Target, an FeS cluster biogenesis domain-containing protein: MPVVEVTESAAARIKQLLDREGRLTTHGLRMKVVGGGCSGLQYQLGFDERFGDADEVIEAGGVRVVVDEKSALYLSGSVLDYVDSLQESGFKIVNPNAKSSCGCGQSFGA

Starting minibinder, 76 residues: GPKEEMLRAADRVIDQFDLDRYHEHFFIFPLRDPETGRDYEVEIEFERPKNGSLSKAEIKRRTRARIEAYFAARAQ

The two are predicted to dock like this:
Amino acid sequence: MPVVEVTESAAARIKQLLDREGRLTTHGLRMKVVGGGCSGLQYQLGFDERFGDADEVIEAGGVRVVVDEKSALYLSGSVLDYVDSLQESGFKIVNPNAKSSCGCGQSFGA
Amino acid sequence: GPKEEMLRAADRVIDQFDLDRYHEHFFIFPLRDPETGRDYEVEIEFERPKNGSLSKAEIKRRTRARIEAYFAARAQ
Repeated sequence: MPVVEVTESAAARIKQLLDREGRLTTHGLRMKVVGGGCSGLQYQLGFDERFGDADEVIEAGGVRVVVDEKSALYLSGSVLDYVDSLQESGFKIVNPNAKSSCGCGQSFGA
Repeated sequence: GPKEEMLRAADRVIDQFDLDRYHEHFFIFPLRDPETGRDYEVEIEFERPKNGSLSKAEIKRRTRARIEAYFAARAQ
């Protein structure tokens, strides 16, 4: 099972964006967890051409999604989706680890 | 108030972003609505500007607009 499940909708959108810039063969979508706490996890996604030895590379629908080793711990079991409706559009991340209770009152730093 | 609380939380998240890493950026982060206890997911897409990178100040401005729209919709 991949660290992150990428839906067909998300993969198609990533492909569209990368292909528009001529980067489909050289880049992938990097997903990075940049912080967390009672508000949940914060994500920075971006197109990256550098893949390190410790990165998890997920191939889905002709695109690559790249997750660094630290972020993979927090993203394990997540679903990356893309929603395009009249009321909203954008990438969505459904992360079982982000629903942790905030009873501790402590946030982590990246 | 609850809007100001969400705005302050957003500013703290945005201050942590690394704007120099990627050619294009998408930021996805939940903000807890303190009155409902539910998360409002902010998604900000950045297009590469003609003459440079987007600044954190611009990201904050766009996020404020999203939070204001969220509260306007909630009031309906």

The site on the target comprised a strand running through Tyr43, Leu45 and Phe47, a helix bearing Leu17 and Glu21, and the stretch from Glu88 to Ile93. Every structure, gain, loss and tie below was computed, not measured. All mutations were in the binder, and each design was built on and compared with the best so far, the working design.

## Design 1

Introduced into the starting sequence, Tyr22 to Thr in a loop and Ile28 to Trp in the first strand produced a predicted loss in binding. Neither version could be placed reliably on the target, so contacts offered no explanation.

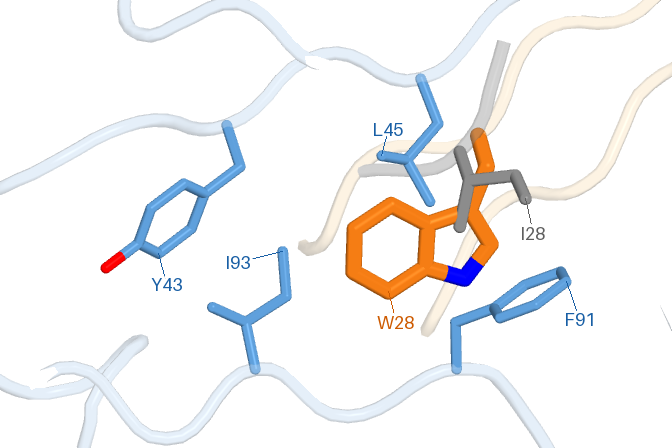
Ile28 to Trp near target Tyr43, Leu45 and Phe91, with the old binder overlaid on the new pose (old side chain gray, new orange, target residues blue). Here and below, any dashes link polar atoms that lie close in one sampled model; some don't hold up in repeat predictions, and the text doesn't count them.

## Design 2

Glu43 to Pro, in the second strand, amounted to a neutral mutation for predicted binding. The binder's placement remained uncertain, and the starting sequence stayed.

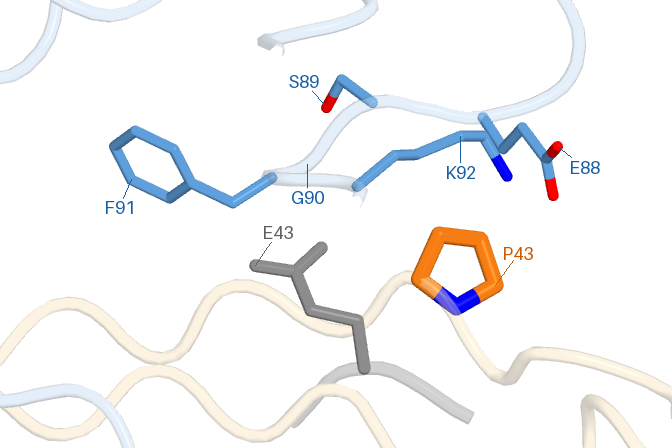
Glu43 to Pro beside target Glu88 through Lys92.

## Design 3

Glu24 to Arg versus the working design gave a large predicted advantage to the variant. A defined pose emerged, with Arg24 on the first strand forming a salt bridge to target Glu21 and resting against target Phe47. The charge reversal plausibly turned repulsion between two glutamates into attraction. Arg24 was carried forward.

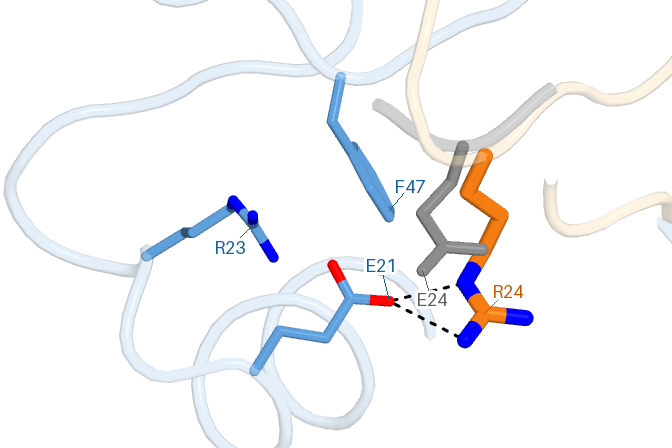
Glu24 to Arg with target Glu21, Arg23 and Phe47.

## Design 4

With Glu43 to Pro added to this new background, modelled engagement remained about steady. Glutamate had touched target Gly90 and Phe91, whereas proline kept only Gly90. Binder His25 traded its hydrogen bond to target Gln44 for packing, and binder Ile28 lost contact with target Leu45. The mutation was not kept.

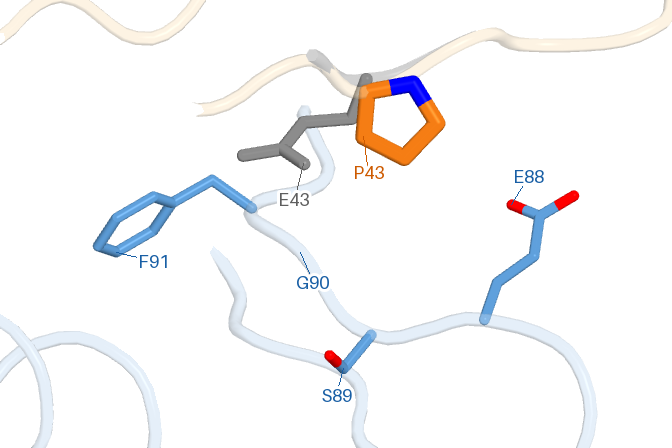
Glu43 to Pro beside target Glu88 through Phe91.

## Design 5

The verdict on Tyr22 to Gln plus Arg24 to Tyr was greatly reduced predicted binding. Tyr22 had lain along target Gly46, Phe47 and Asp48, while Arg24 supplied the salt bridge. With both replaced, the binder no longer docked reliably, and either mutation could have been responsible.

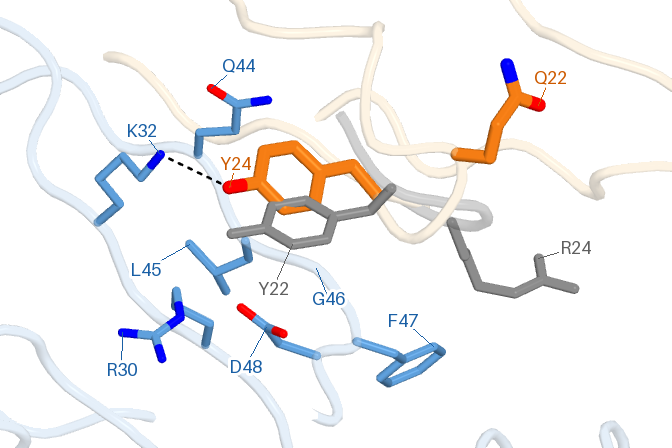
Tyr22 to Gln and Arg24 to Tyr near target Arg30 and Gln44 through Asp48.

## Design 6

For Glu41 to Met, the predicted outcome was a loss of affinity. This second-strand glutamate had grazed target Lys92 and Ile93, and methionine found no lasting partner. Elsewhere, binder Arg21 gained a salt bridge to target Asp48, but binder Glu45 lost one to target Arg13. Position 41 may have suited a polar side chain better.

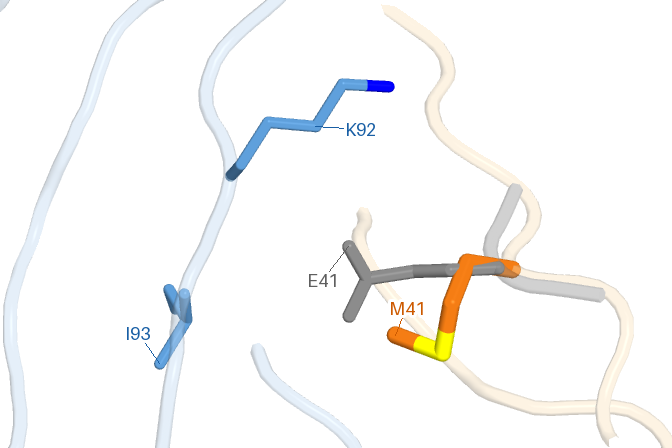
Glu41 to Met near target Lys92 and Ile93.

## Design 7

Introduced into the working design, Phe26 to Leu produced a large loss in computed binding. The first-strand phenylalanine had nestled among target Leu17, Leu29, Leu45, Phe47 and Phe91, its backbone hydrogen-bonded to that of Leu45. Leucine left no dependable pose. Although also hydrophobic, it was probably too small to fill the space the ring had occupied.

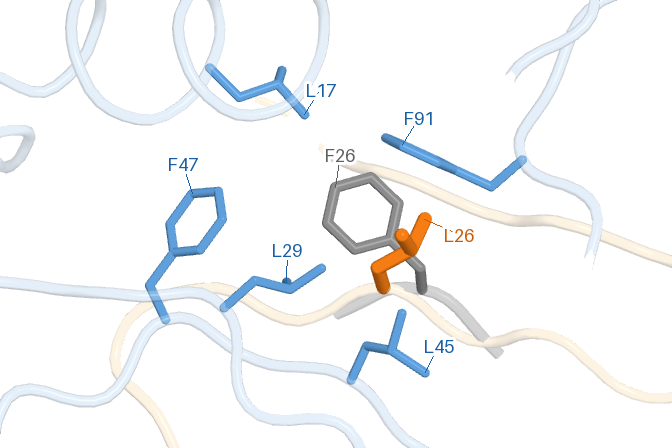
Phe26 to Leu among target Leu17, Leu29, Leu45, Phe47 and Phe91.

## Design 8

Glu43 to Leu came out as a major downgrade to predicted binding. Glutamate had sat against target Gly90 and Phe91, but with leucine the whole placement became uncertain. Since proline had been tolerated, losing the charge was an unlikely explanation by itself. Leucine's branched shape may have fitted poorly.

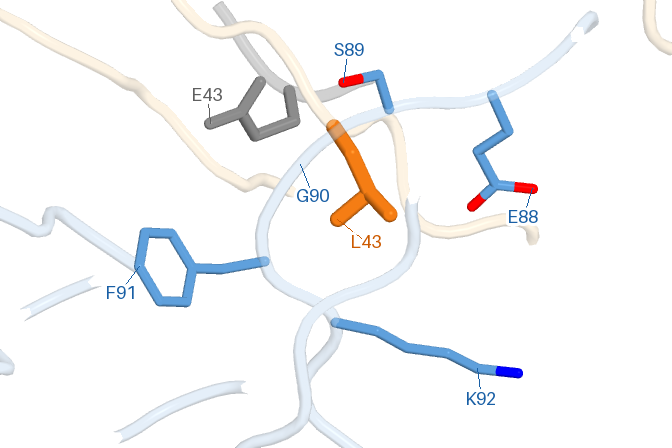
Glu43 to Leu beside target Glu88 through Lys92.

## Design 9

Set against the working design, Glu41 to Gln with Glu43 to Pro had the advantage in predicted binding. Where Glu41 had only brushed the surface, Gln41 hydrogen-bonded to the backbone of target Ile93. Pro43 met target Glu88 and Gly90, binder Tyr40 gained a hydrogen bond to target Glu88, and binder Arg24 paired its backbone with target Phe47.

Proline alone had been neutral, which pointed to glutamine or the combination. An amide can donate a hydrogen bond, as neither a carboxylate nor methionine's side chain can. Both mutations were carried forward.

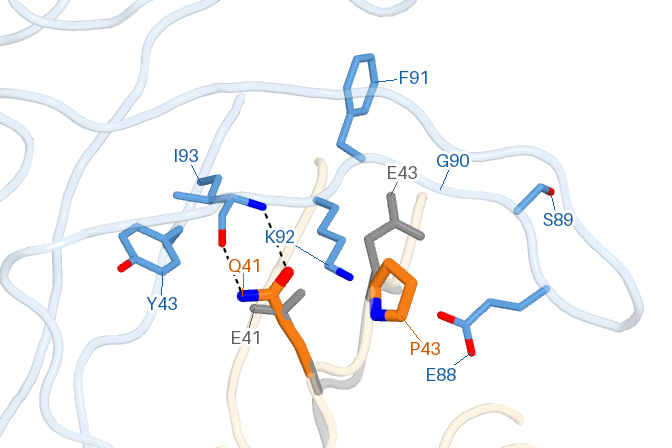
Glu41 to Gln and Glu43 to Pro with target Tyr43 and Glu88 through Ile93.

## Design 10

With Val13 to Phe and Arg24 to Pro, modelled engagement faded sharply. Position 13, in the first helix, touched target Gln42 either way. Pro24 lay against target Gln44, giving up the salt bridge and both interactions with target Phe47, and binder Tyr22 also lost packing. Proline lacks both a charge and a backbone NH, making it the likelier cause, though it was not tested alone.

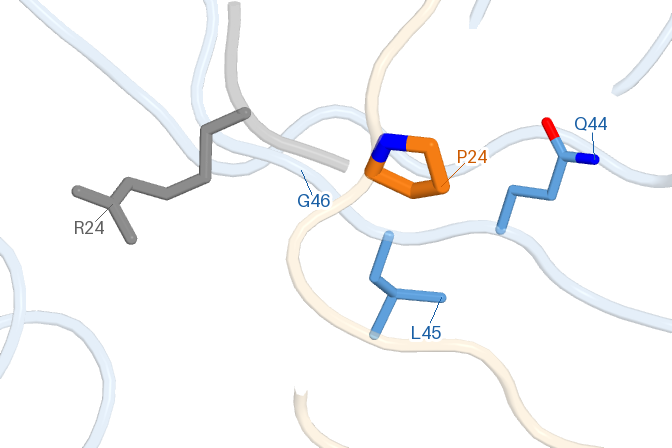
Arg24 to Pro near target Gln44, Leu45 and Gly46, with the old binder overlaid on the new pose.

## Design 11

The verdict on Gln16 to Glu was much weaker predicted binding. Neither residue made lasting target contact from the first helix, yet the pose shifted. Binder Arg24 lost its backbone bond to target Phe47, and binder Tyr40 and Pro43 let go of target Glu88. The added charge may have acted indirectly, but local contacts did not explain the shift.

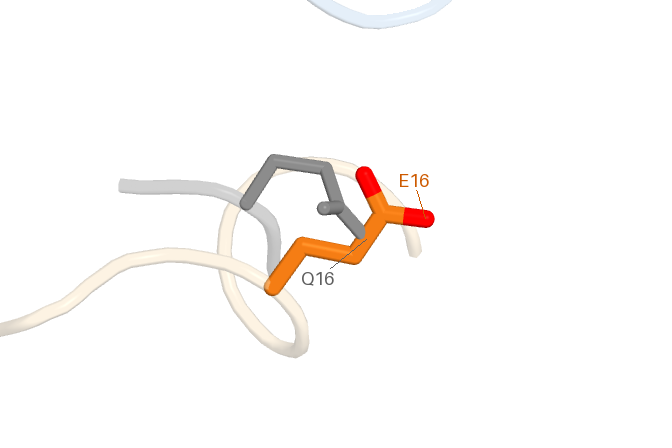
Gln16 to Glu, with the old binder overlaid on the new pose and no target residue near enough to draw.

## Design 12

For Arg24 to Ile, the prediction was a large loss of affinity. Isoleucine still leaned on target Phe47, but lost the backbone bond to it and the salt bridge to target Glu21. Hydrophobic contact alone was apparently a poor substitute.

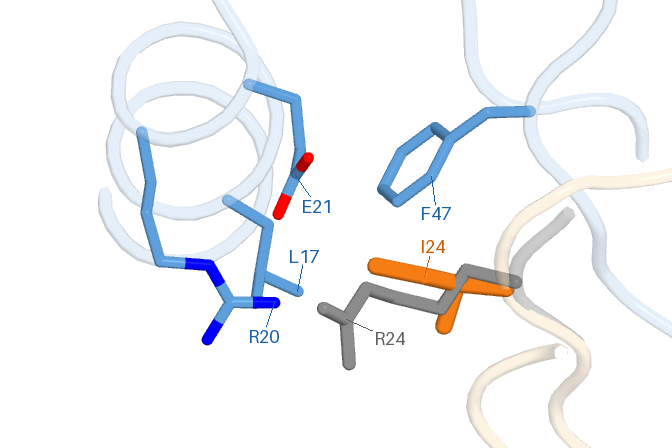
Arg24 to Ile with target Leu17, Arg20, Glu21 and Phe47.

## Design 13

Introduced by itself, Arg24 to Tyr produced a steep drop in predicted binding. Tyrosine merely skimmed target Leu45 and Gly46, abandoning arginine's hold on target Glu21 and Phe47. Removing a positive charge from beside target Arg20 evidently did not compensate.

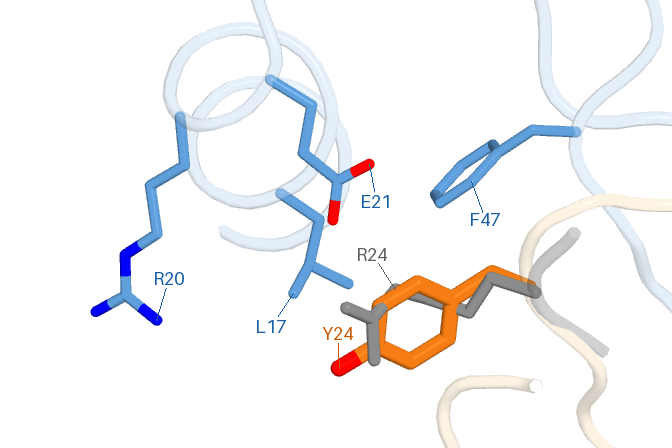
Arg24 to Tyr with target Leu17, Arg20, Glu21 and Phe47.

## Design 14

His25 to Phe, in the first strand, counted as an upgrade to predicted binding. Both rings made only glancing contact with target Leu45 and Gly46, so direct contacts did not explain it. Binder Val13 gained packing against target Val34 and Gln44, plus a backbone hydrogen bond to the latter, while some contacts disappeared, including binder Tyr40's bond to target Glu88. Phenylalanine may have helped seat the first helix. It was carried forward.

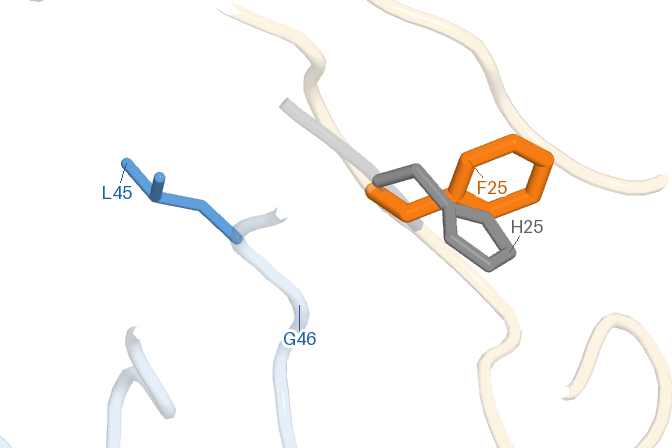
His25 to Phe beside target Leu45 and Gly46.

## Design 15

Arg66 to Ser versus the working design left the predicted advantage with the working design. From the second helix, arginine had just reached target Ser89, while serine made no stable contact. Hydrogen bonds from binder Tyr70 to target Glu88 and from binder Gln41's backbone to target Lys92 also vanished, suggesting that the long side chain had supported this edge of the interface.

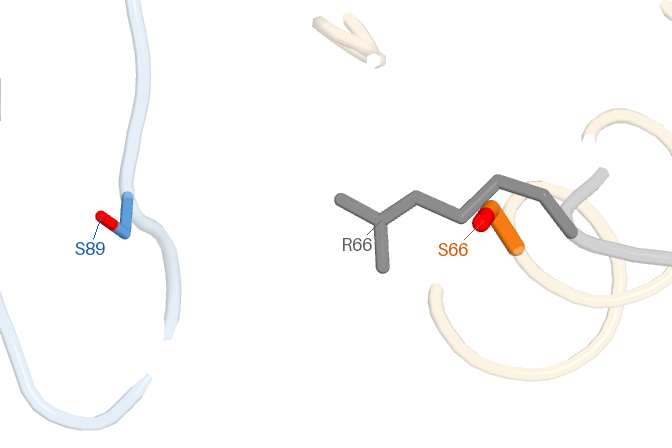
Arg66 to Ser near target Ser89.

## Design 16

When Arg24 to Tyr was tried with Phe25 present, modelled engagement fell a long way. This time tyrosine preserved the packing against target Leu17 and Phe47 and the backbone bond, but not the salt bridge to target Glu21. That strengthened the case for a positive charge here, although binder Pro43 and Tyr70 lost contacts too.

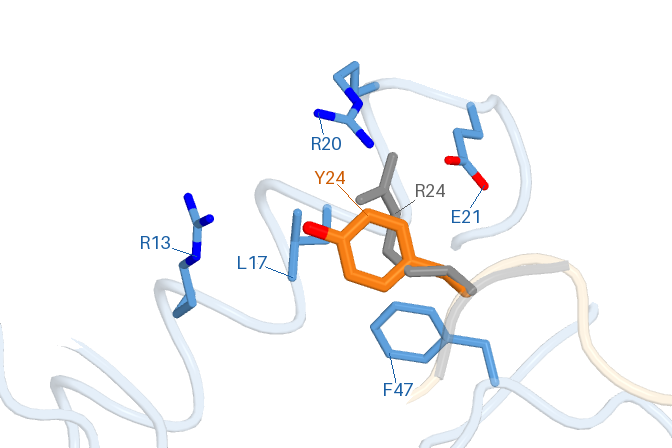
Arg24 to Tyr with target Arg13, Leu17, Arg20, Glu21 and Phe47.

## Final design and what the predictions favored

The best overall was design 14: GPKEEMLRAADRVIDQFDLDRYHRFFFIFPLRDPETGRDYQVPIEFERPKNGSLSKAEIKRRTRARIEAYFAARAQ

It carried Glu24 to Arg, His25 to Phe, Glu41 to Gln and Glu43 to Pro, with a confidently modelled interface and far better predicted binding than the start.

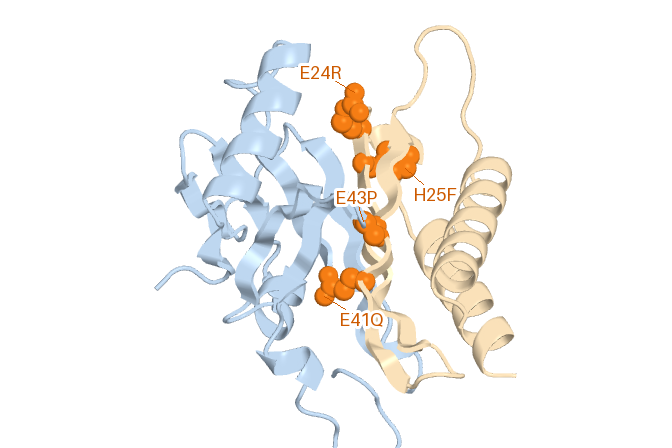
The final complex, with the target pale blue, the binder pale orange and side chains that differ from the start as orange spheres.

The predictions favored a binder strand pairing its backbone at positions 24, 26 and 28 with target Phe47, Leu45 and Tyr43. Along it, they preferred arginine at 24 to meet target Glu21 and a large aromatic ring at 26 for the hydrophobic patch, with Ile28 extending the packing. Phenylalanine beat histidine at 25. On the second strand, they favored an amide at 41 to reach the backbone of target Ile93, alongside proline at 43.

They disfavored every replacement tried for Arg24, leucine at 26 or 43, and methionine at 41. Glutamate at 16 and serine at 66 also lowered predicted binding, so even positions with little target contact were not safe to change freely.